# Changes to a nanobody against a Klebsiella pneumoniae GGDEF domain-containing protein

Target, the GGDEF domain-containing protein: LMTDESLRKAKKKKNTFCVLIIDLDNFKPINDNFGHSEGNEVLCNFADMLEDLSSSKSVVARLGGDEFGVLLPESTYKEAEEFLHKLRAGITSYNLNSQKKYNIDFSAGIIEYDEKIHTECSAIMQDADERMYEIKKGKR

Starting nanobody, numbered sequentially: DVQLQASGGGSVQAGGSLRLSCVASQNIIINYTIGWYRQVPGSQRERVALILAPYEIYAGSVEGRFTISRDNAKNSIYLQMNNLKPEDSAVYYCRARLTRTYWGQGTQVTVSS

Co-folded model of the target and the binder:
């Protein structure tokens, strides 16, 4: 729904935008070894990191258990990569300083809007999911 | 157990400047995500600026006018606010976050036209 509005805006202004699909790696073992309360804290901390990096025009949404979506309006692929670099810096700092007995990590897919391919919002989200899957598969 | 003490608020004419300070009770600001938020009555608290080393992130409405900085030796963070506008009037809060979030008590900034 919000992606649909951004698509209409982008076409009118000839602006591009990006969608990120982000998944926490190995989240289930954190729940299993440290409990659901610890897992919820991880989810909240990760959401806070995403919101810290986001502008007022960005949309951060939890899509399911350990998956998050980020809409970056008026952004290029390179700017979406910069977002992920900052997120990586946040994760690195968290892991080094939290004194937790586990590390957190994530996998992400980036899709820059392409009017020739993304005729509907669902096509954008599917493309982002496919790229995240390939990255996550390479980490196995 | 981290305490944050904010200061430096006050009243100023539009176009003026103020410098906010926030002192942490412990030497934590090196490793935390630290920053400034503001809130006007009836609105939600909004991010003004934060440091996520090596990055500084600003709200669009203050970019170019406000500068966040820190002094690790003094466990302090600062917000230099230049070219202040009436829309900048708010209670300003400092925040430090790692696994938990800590807030200062806030300091009032009032910008008159």
């Amino acid at each position: 729904l919000m992606t649909d509005e951004s698509l209409r805006k982008a076409k009118k202004k000839k602006n591009t935008f990006c969608v990120l699909i982000i998944d926490l790696d190995n989240f289930k073992p954190i729940n299993d070894n440290f409990g659901h309360s610890e897992g919820n804290e991880v989810l909240c901390n990760f959401a806070d990191m995403l919101e810290d990096l986001s502008s007022s025009k960005s949309v951060v949404a939890r899509l399911g258990g350990d998956e998050f979506g980020v809409l970056l309006p008026e952004s290029t692929y390179k700017e979406a990569e910069e977002f992920l670099h900052k997120l990586r810096a946040g994760i690195t700092s968290y892991n080094l300083n939290s004194q937790k007995k586990y590390n957190i990590d994530f996998s992400a897919g980036i899709i820059e809007y392409d009017e020739k391919i993304h005729t509907e919002c669902s096509a954008i989200m599917q493309d982002a999911d496919e790229r995240m899957y390939e990255i996550k598969k390479g980490k196995r | 157990d981290v305490q944050l003490q904010a200061s430096g608020g006050g009243s100023v004419q539009a176009g003026g400047s103020l410098r906010l300070s926030c002192v942490a009770s412990q030497n934590i600001i090196i490793n935390y995500t630290i920053g400034w938020y503001r809130q006007v009555p009836g609105s939600q608290r909004e991010r003004v600026a934060l440091i996520l080393a090596p990055y500084e992130i600003y709200a669009g409405s203050v970019e170019g006018r406000f500068t966040i900085s820190r002094d690790n030796a003094k466990n302090s963070i600062y917000l230099q606010m230049n070219n202040l506008k009436p829309e900048d009037s708010a209670v300003y809060y400092c925040r430090a976050r790692l696994t938990r979030t800590y807030w200062g008590q806030g300091t009032q900034v009032t910008v008159s036209s």

All structures and binding effects were computed, not measured.

## Variant 1

The binder changes were N to F at position 31, R to K at 97 and T to V at 99. N31 had touched target N97, R97 target D48 and D52, and T99 target Y94, S98 and K100. Bearing these substitutions, the binder was predicted to bind more strongly and became the incumbent.

Binder K97 formed a salt bridge with target D48 in place of D52 and hydrogen-bonded to N45. V99 kept threonine's packing partners, while F31 only grazed target S93. Binder I30 gained packing and a backbone hydrogen bond with target N97, and binder Y32 met target M49. Any of these adjustments may have helped.

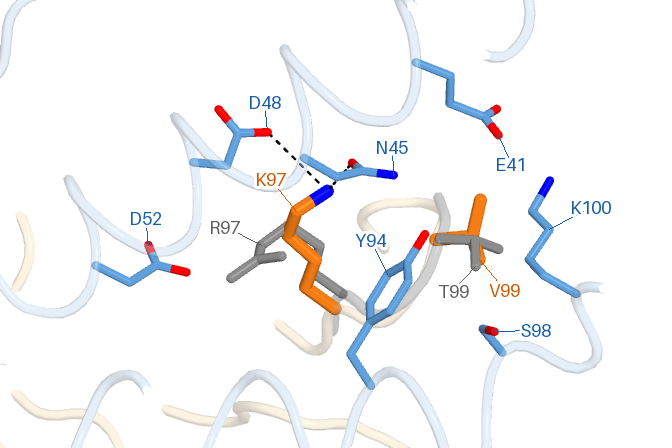
T to V at position 99 and R to K at 97 (old gray, new orange), with target N45, D48, D52 and Y94 (blue). Dashes in these pictures mark polar contacts in a single prediction; some don't hold up in repeat predictions, and the text doesn't count them.

## Variant 2

This variant combined F to M at position 31, L to T at 50, R to K at 95 and L to A at 98. F31 had grazed target S93, L50 and R95 had contacted target D52, and L98 had rested on target Y94, N97 and S98. Together, the changes sharply decreased predicted affinity. No reliable pose emerged, though alanine plausibly removed useful packing.

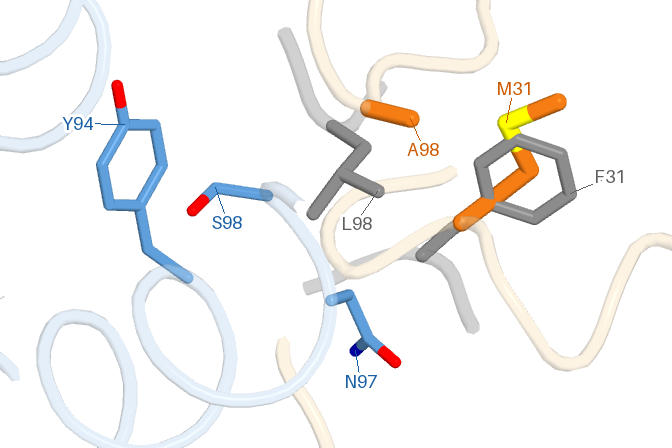
L to A at position 98 and F to M at 31, with target Y94, N97 and S98.

## Variant 3

The changes were I to H at positions 30 and 57 and V to Y at 99. The isoleucines had touched target N97 and L53, respectively, and the valine target Y94, S98 and K100. The predicted consequence was greatly weakened binding. Placement was uncertain, but rings may fit poorly at these aliphatic sites.

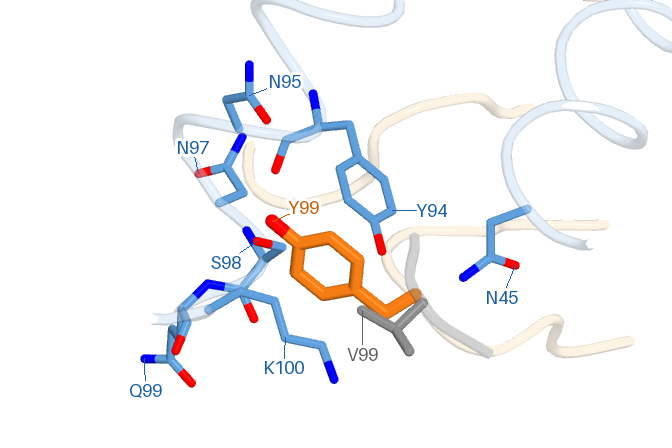
V to Y at position 99, overlaid on the incumbent's pose, with target Y94, S98 and K100.

## Variant 4

L to H at position 50 and R to Q at 95 replaced two partners of target D52, while Y to H at 55 replaced a ring lying against target K86 and A89. Once these were introduced, the binder was expected to bind far more loosely. Its contacts could not be assigned, leaving the cause unresolved.

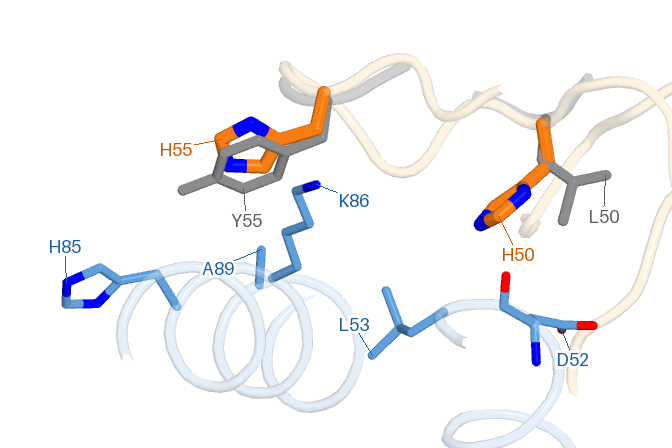
Y to H at position 55 and L to H at 50, overlaid on the incumbent's pose, with target D52, K86 and A89.

## Variant 5

I to K at position 29 accompanied T to S at 33, L to F at 50 and Y to S at 55. I29 had grazed target N97, T33 and L50 had bordered target D52, and Y55 had covered target K86 and A89. So substituted, the binder was predicted to bind much less strongly.

Binder S33 gained a hydrogen bond to target D52, and binder R47 exchanged its hydrogen bond to that residue for a salt bridge. However, F50 scarcely reached D52, binder S55 lost target A89, and binder I30 and Y32 lost hydrogen bonds. The losses apparently outweighed the new polar contacts.

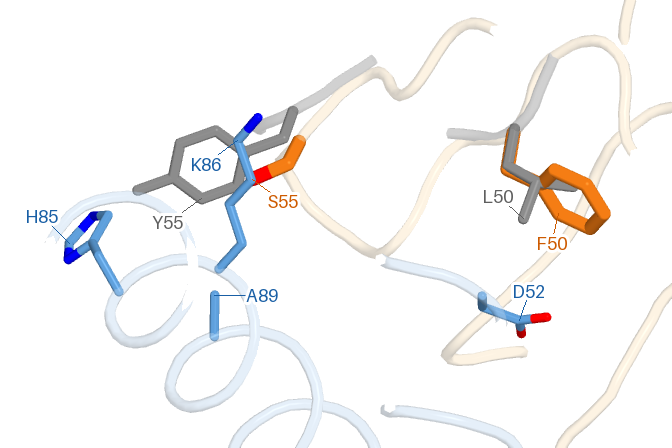
Y to S at position 55 and L to F at 50, with target D52, K86 and A89.

## Variant 6

The changes were I to F at position 30, L to K at 52, Y to N at 55 and R to K at 95. Binder L52 had sat against target L53, A89 and G90, and the others against target N97, K86, A89 and D52. The combination greatly decreased computed affinity. No dependable pose resulted, but placing lysine's charge on a nonpolar patch may have been costly.

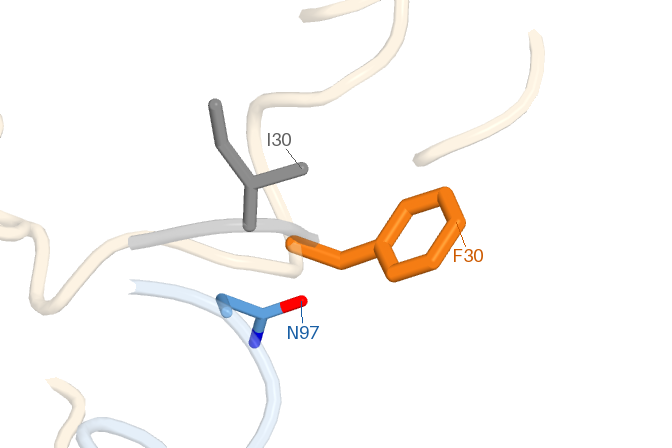
I to F at position 30, overlaid on the incumbent's pose, with target N97.

## Variant 7

I to G at position 30, Y to L at 55 and L to M at 98 altered residues touching target N97, K86 and Y94, respectively. The modelled consequence was much weaker binding. The interface was unresolved, although glycine may have loosened the loop that hydrogen-bonded to target N97.

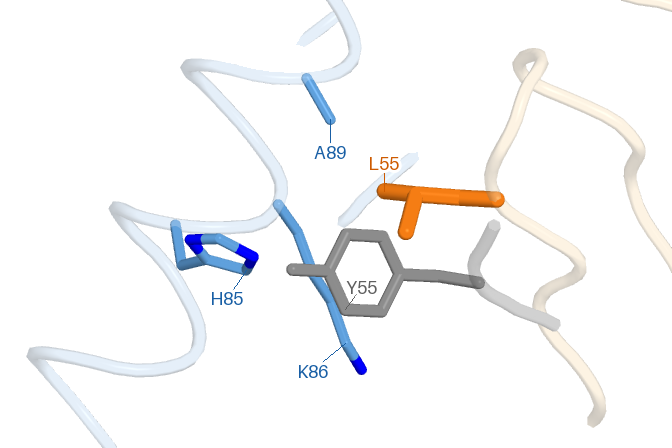
Y to L at position 55, with target H85, K86 and A89.

## Variant 8

This variant carried I to N at position 30, T to K at 33, Y to Q at 55 and L to Q at 98, previously beside target N97, D52, K86 and Y94, respectively. With these in place, predicted binding was far looser. No trustworthy pose emerged, but the polar replacements probably sacrificed hydrophobic packing.

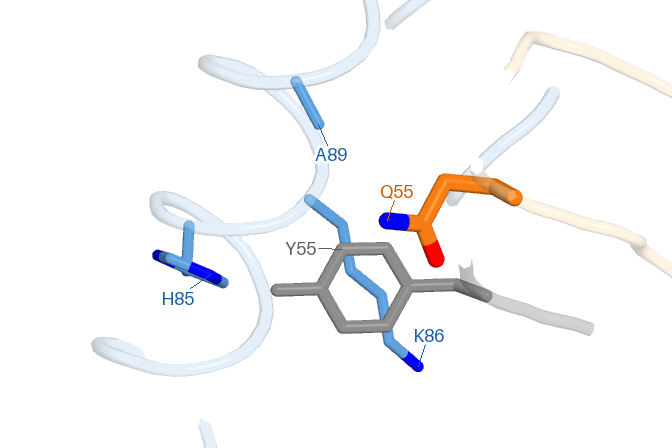
Y to Q at position 55, with target H85, K86 and A89.

## Variant 9

Y to G at position 55, I to Q at 57 and L to I at 98 replaced partners of target K86, L53 and Y94, respectively. Bearing them, the binder was expected to bind much less strongly. Its placement was uncertain, and either the missing ring or the altered aliphatic contacts could have contributed.

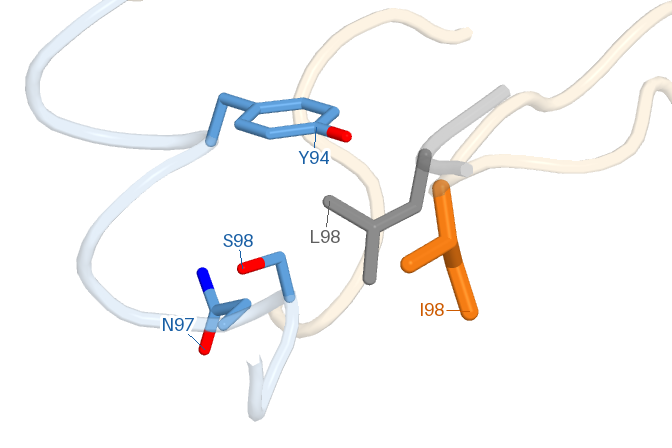
L to I at position 98, overlaid on the incumbent's pose, with target Y94, N97 and S98.

## Variant 10

The changes were T to I at position 33, Y to E at 55 and L to F at 98, formerly beside target D52, K86 and Y94, respectively. They decreased predicted affinity steeply. Without a credible pose, crowding by phenylalanine and lost tyrosine packing remained only possibilities.

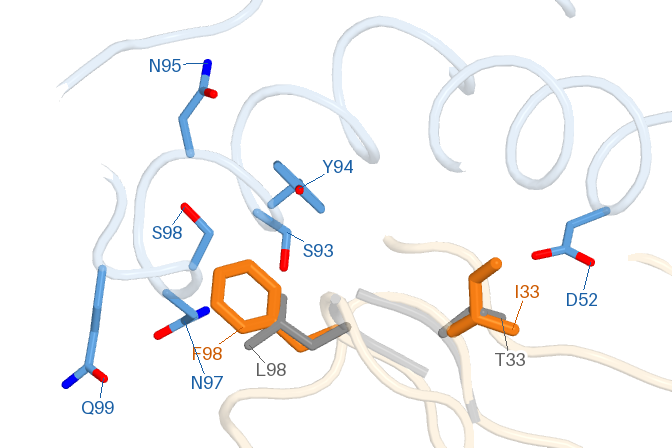
L to F at position 98 and T to I at 33, overlaid on the incumbent's pose, with target D52, Y94 and N97.

## Variant 11

I to S at position 29 joined I to T at 34 and L to F at 52. Binder I29 had grazed target N97, I34 had lacked steady contact, and L52 had touched target L53, A89 and G90. The predicted consequence was strengthened binding, making this the incumbent.

Binder F52 kept target L53 and G90, left A89, and reached M49 and D52. Its broader ring plausibly outweighed binder Y32 losing a hydrogen bond to target D52 and packing against S93, although the change was not tested alone.

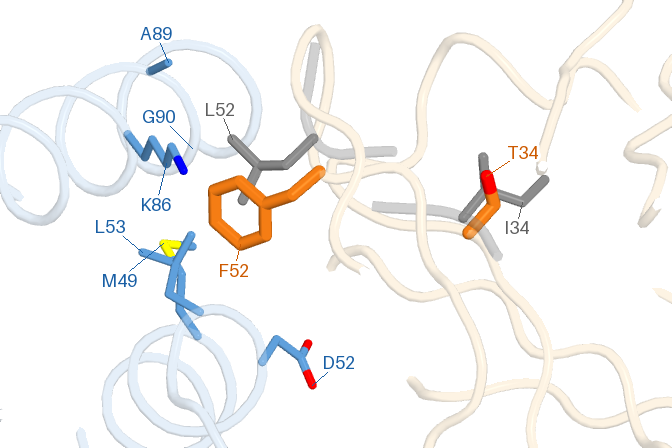
L to F at position 52 and I to T at 34, with target M49, D52, L53 and G90.

## Variant 12

T to A at position 33 and E to I at 56, both with little or no target contact, accompanied F to L at 52, which removed the ring against target M49. Once these were made, the binder was predicted to bind about as before, and the incumbent stayed.

Binder L52 regained target A89, and binder Y32 again hydrogen-bonded to target D52. Either hydrophobic residue therefore seemed workable at binder position 52.

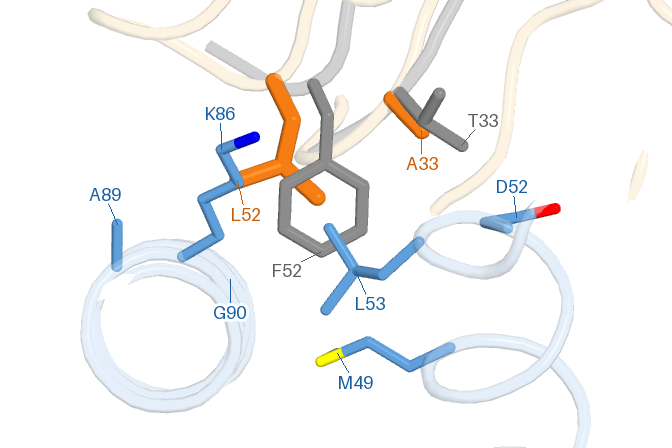
F to L at position 52 and T to A at 33, with target M49, D52, L53 and A89.

## Variant 13

The changes were F to M at position 31, R to T at 95 and K to R at 97. F31 had grazed target S93, while R95 and K97 had formed salt bridges with target D52 and D48, respectively. Bearing these substitutions, the binder had roughly unchanged predicted strength and was not carried forward.

Binder M31 and T95 made no steady contact, but R97 paired with both aspartates and T33 hydrogen-bonded to target D52, probably compensating for the loss of R95.

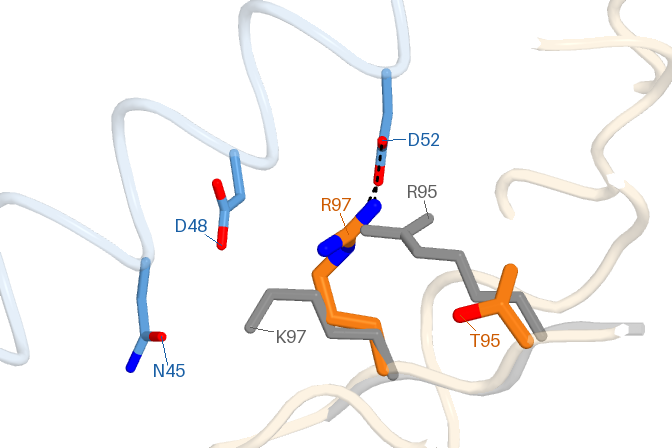
K to R at position 97 and R to T at 95, with target N45, D48 and D52.

## Variant 14

S to Q at position 29, F to Y at 31 and T to R at 33 replaced residues grazing target N97, S93 and D52, while V to Q at 99 replaced a partner of target N45, Y94, S98 and K100. These changes greatly decreased modelled affinity.

Binder R33 gained contacts including a salt bridge with target D52, but binder Q99 retained only target Y94. Binder I30 and K97 lost hydrogen bonds, and Y32 left target M49, suggesting that the longer side chains disturbed neighbouring contacts.

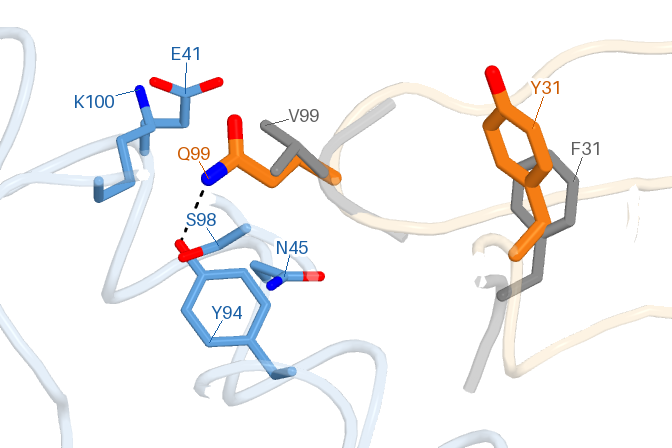
V to Q at position 99 and F to Y at 31, with target N45, Y94, S98 and K100.

## Variant 15

This variant combined T to A at position 33, P to G at 54, E to L at 56 and I to L at 57. T33 had grazed target D52 and I57 had touched target L53, while the others lacked steady contacts. The computed consequence was strengthened binding, and it became the incumbent.

The changed residues gained no partners, but binder A53 now met target A89. Glycine may have let the loop settle closer, though its effect was not isolated.

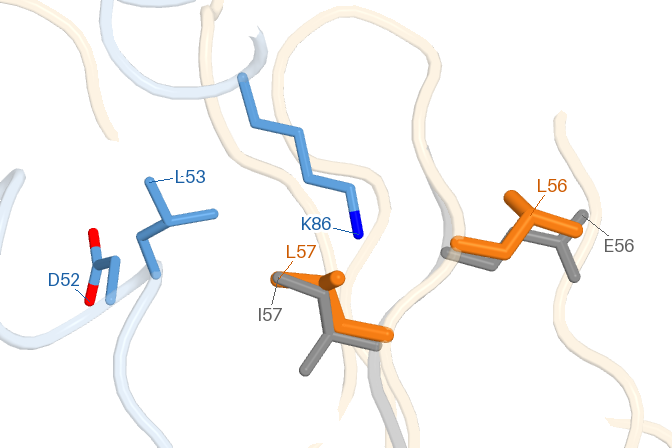
I to L at position 57 and E to L at 56, with target D52, L53 and K86.

## Variant 16

L to Y at position 50, F to T at 52 and V to M at 99 replaced residues against target D52, M49 and Y94, respectively. Once these were introduced, the binder was predicted to bind far more loosely. No reliable pose emerged, but threonine was perhaps too small and polar to replace phenylalanine.

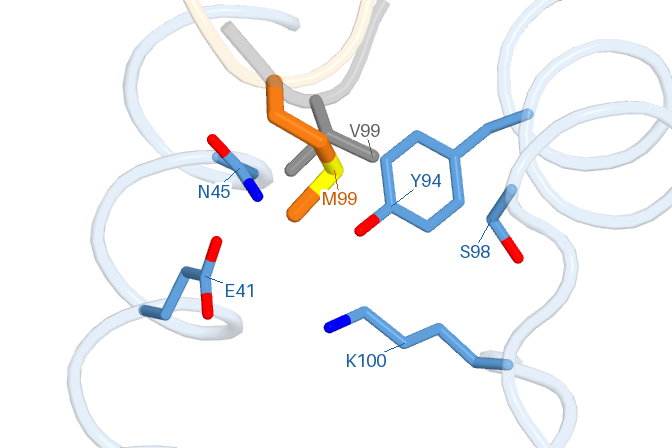
V to M at position 99, with target N45, Y94, S98 and K100.

## What the predictions favored

Variant 15, which retained the changes from variants 1 and 11, was the best design and was predicted to bind far more strongly than the start.

Final sequence: DVQLQASGGGSVQAGGSLRLSCVASQNISIFYATGWYRQVPGSQRERVALIFAGYLLYAGSVEGRFTISRDNAKNSIYLQMNNLKPEDSAVYYCRAKLVRTYWGQGTQVTVSS

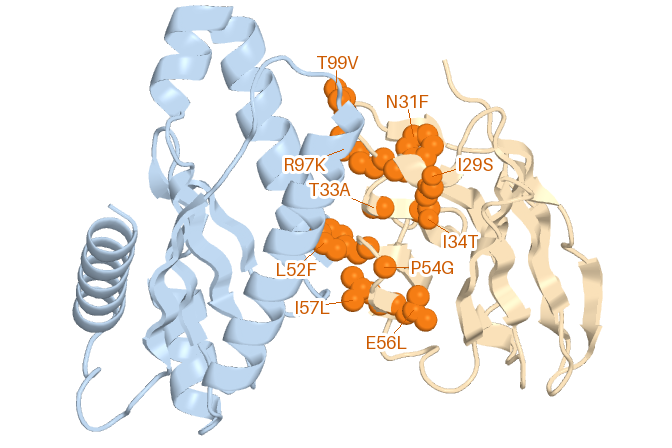
The final complex, with the target pale blue, the binder pale orange and side chains differing from the start as orange spheres.

The predictions favored basic binder residues facing target D48 and D52, either K97 with R95 or, in one combination, R97 reaching both. Around them, they favored hydrophobic packing: phenylalanine or leucine at binder position 52 against target L53 and G90, an aliphatic residue at 57, and binder L98 and V99 against target Y94 and S98. The best design also kept binder I30 against target N97, Y55 against target K86, and L50 and R47 at target D52.

Combinations that shrank, enlarged or made polar the packing residues at binder positions 30, 50, 55 and 98, or replaced V99, were disfavored even when new salt bridges formed. Because those changes always came in groups, none of these residues was shown to be individually essential.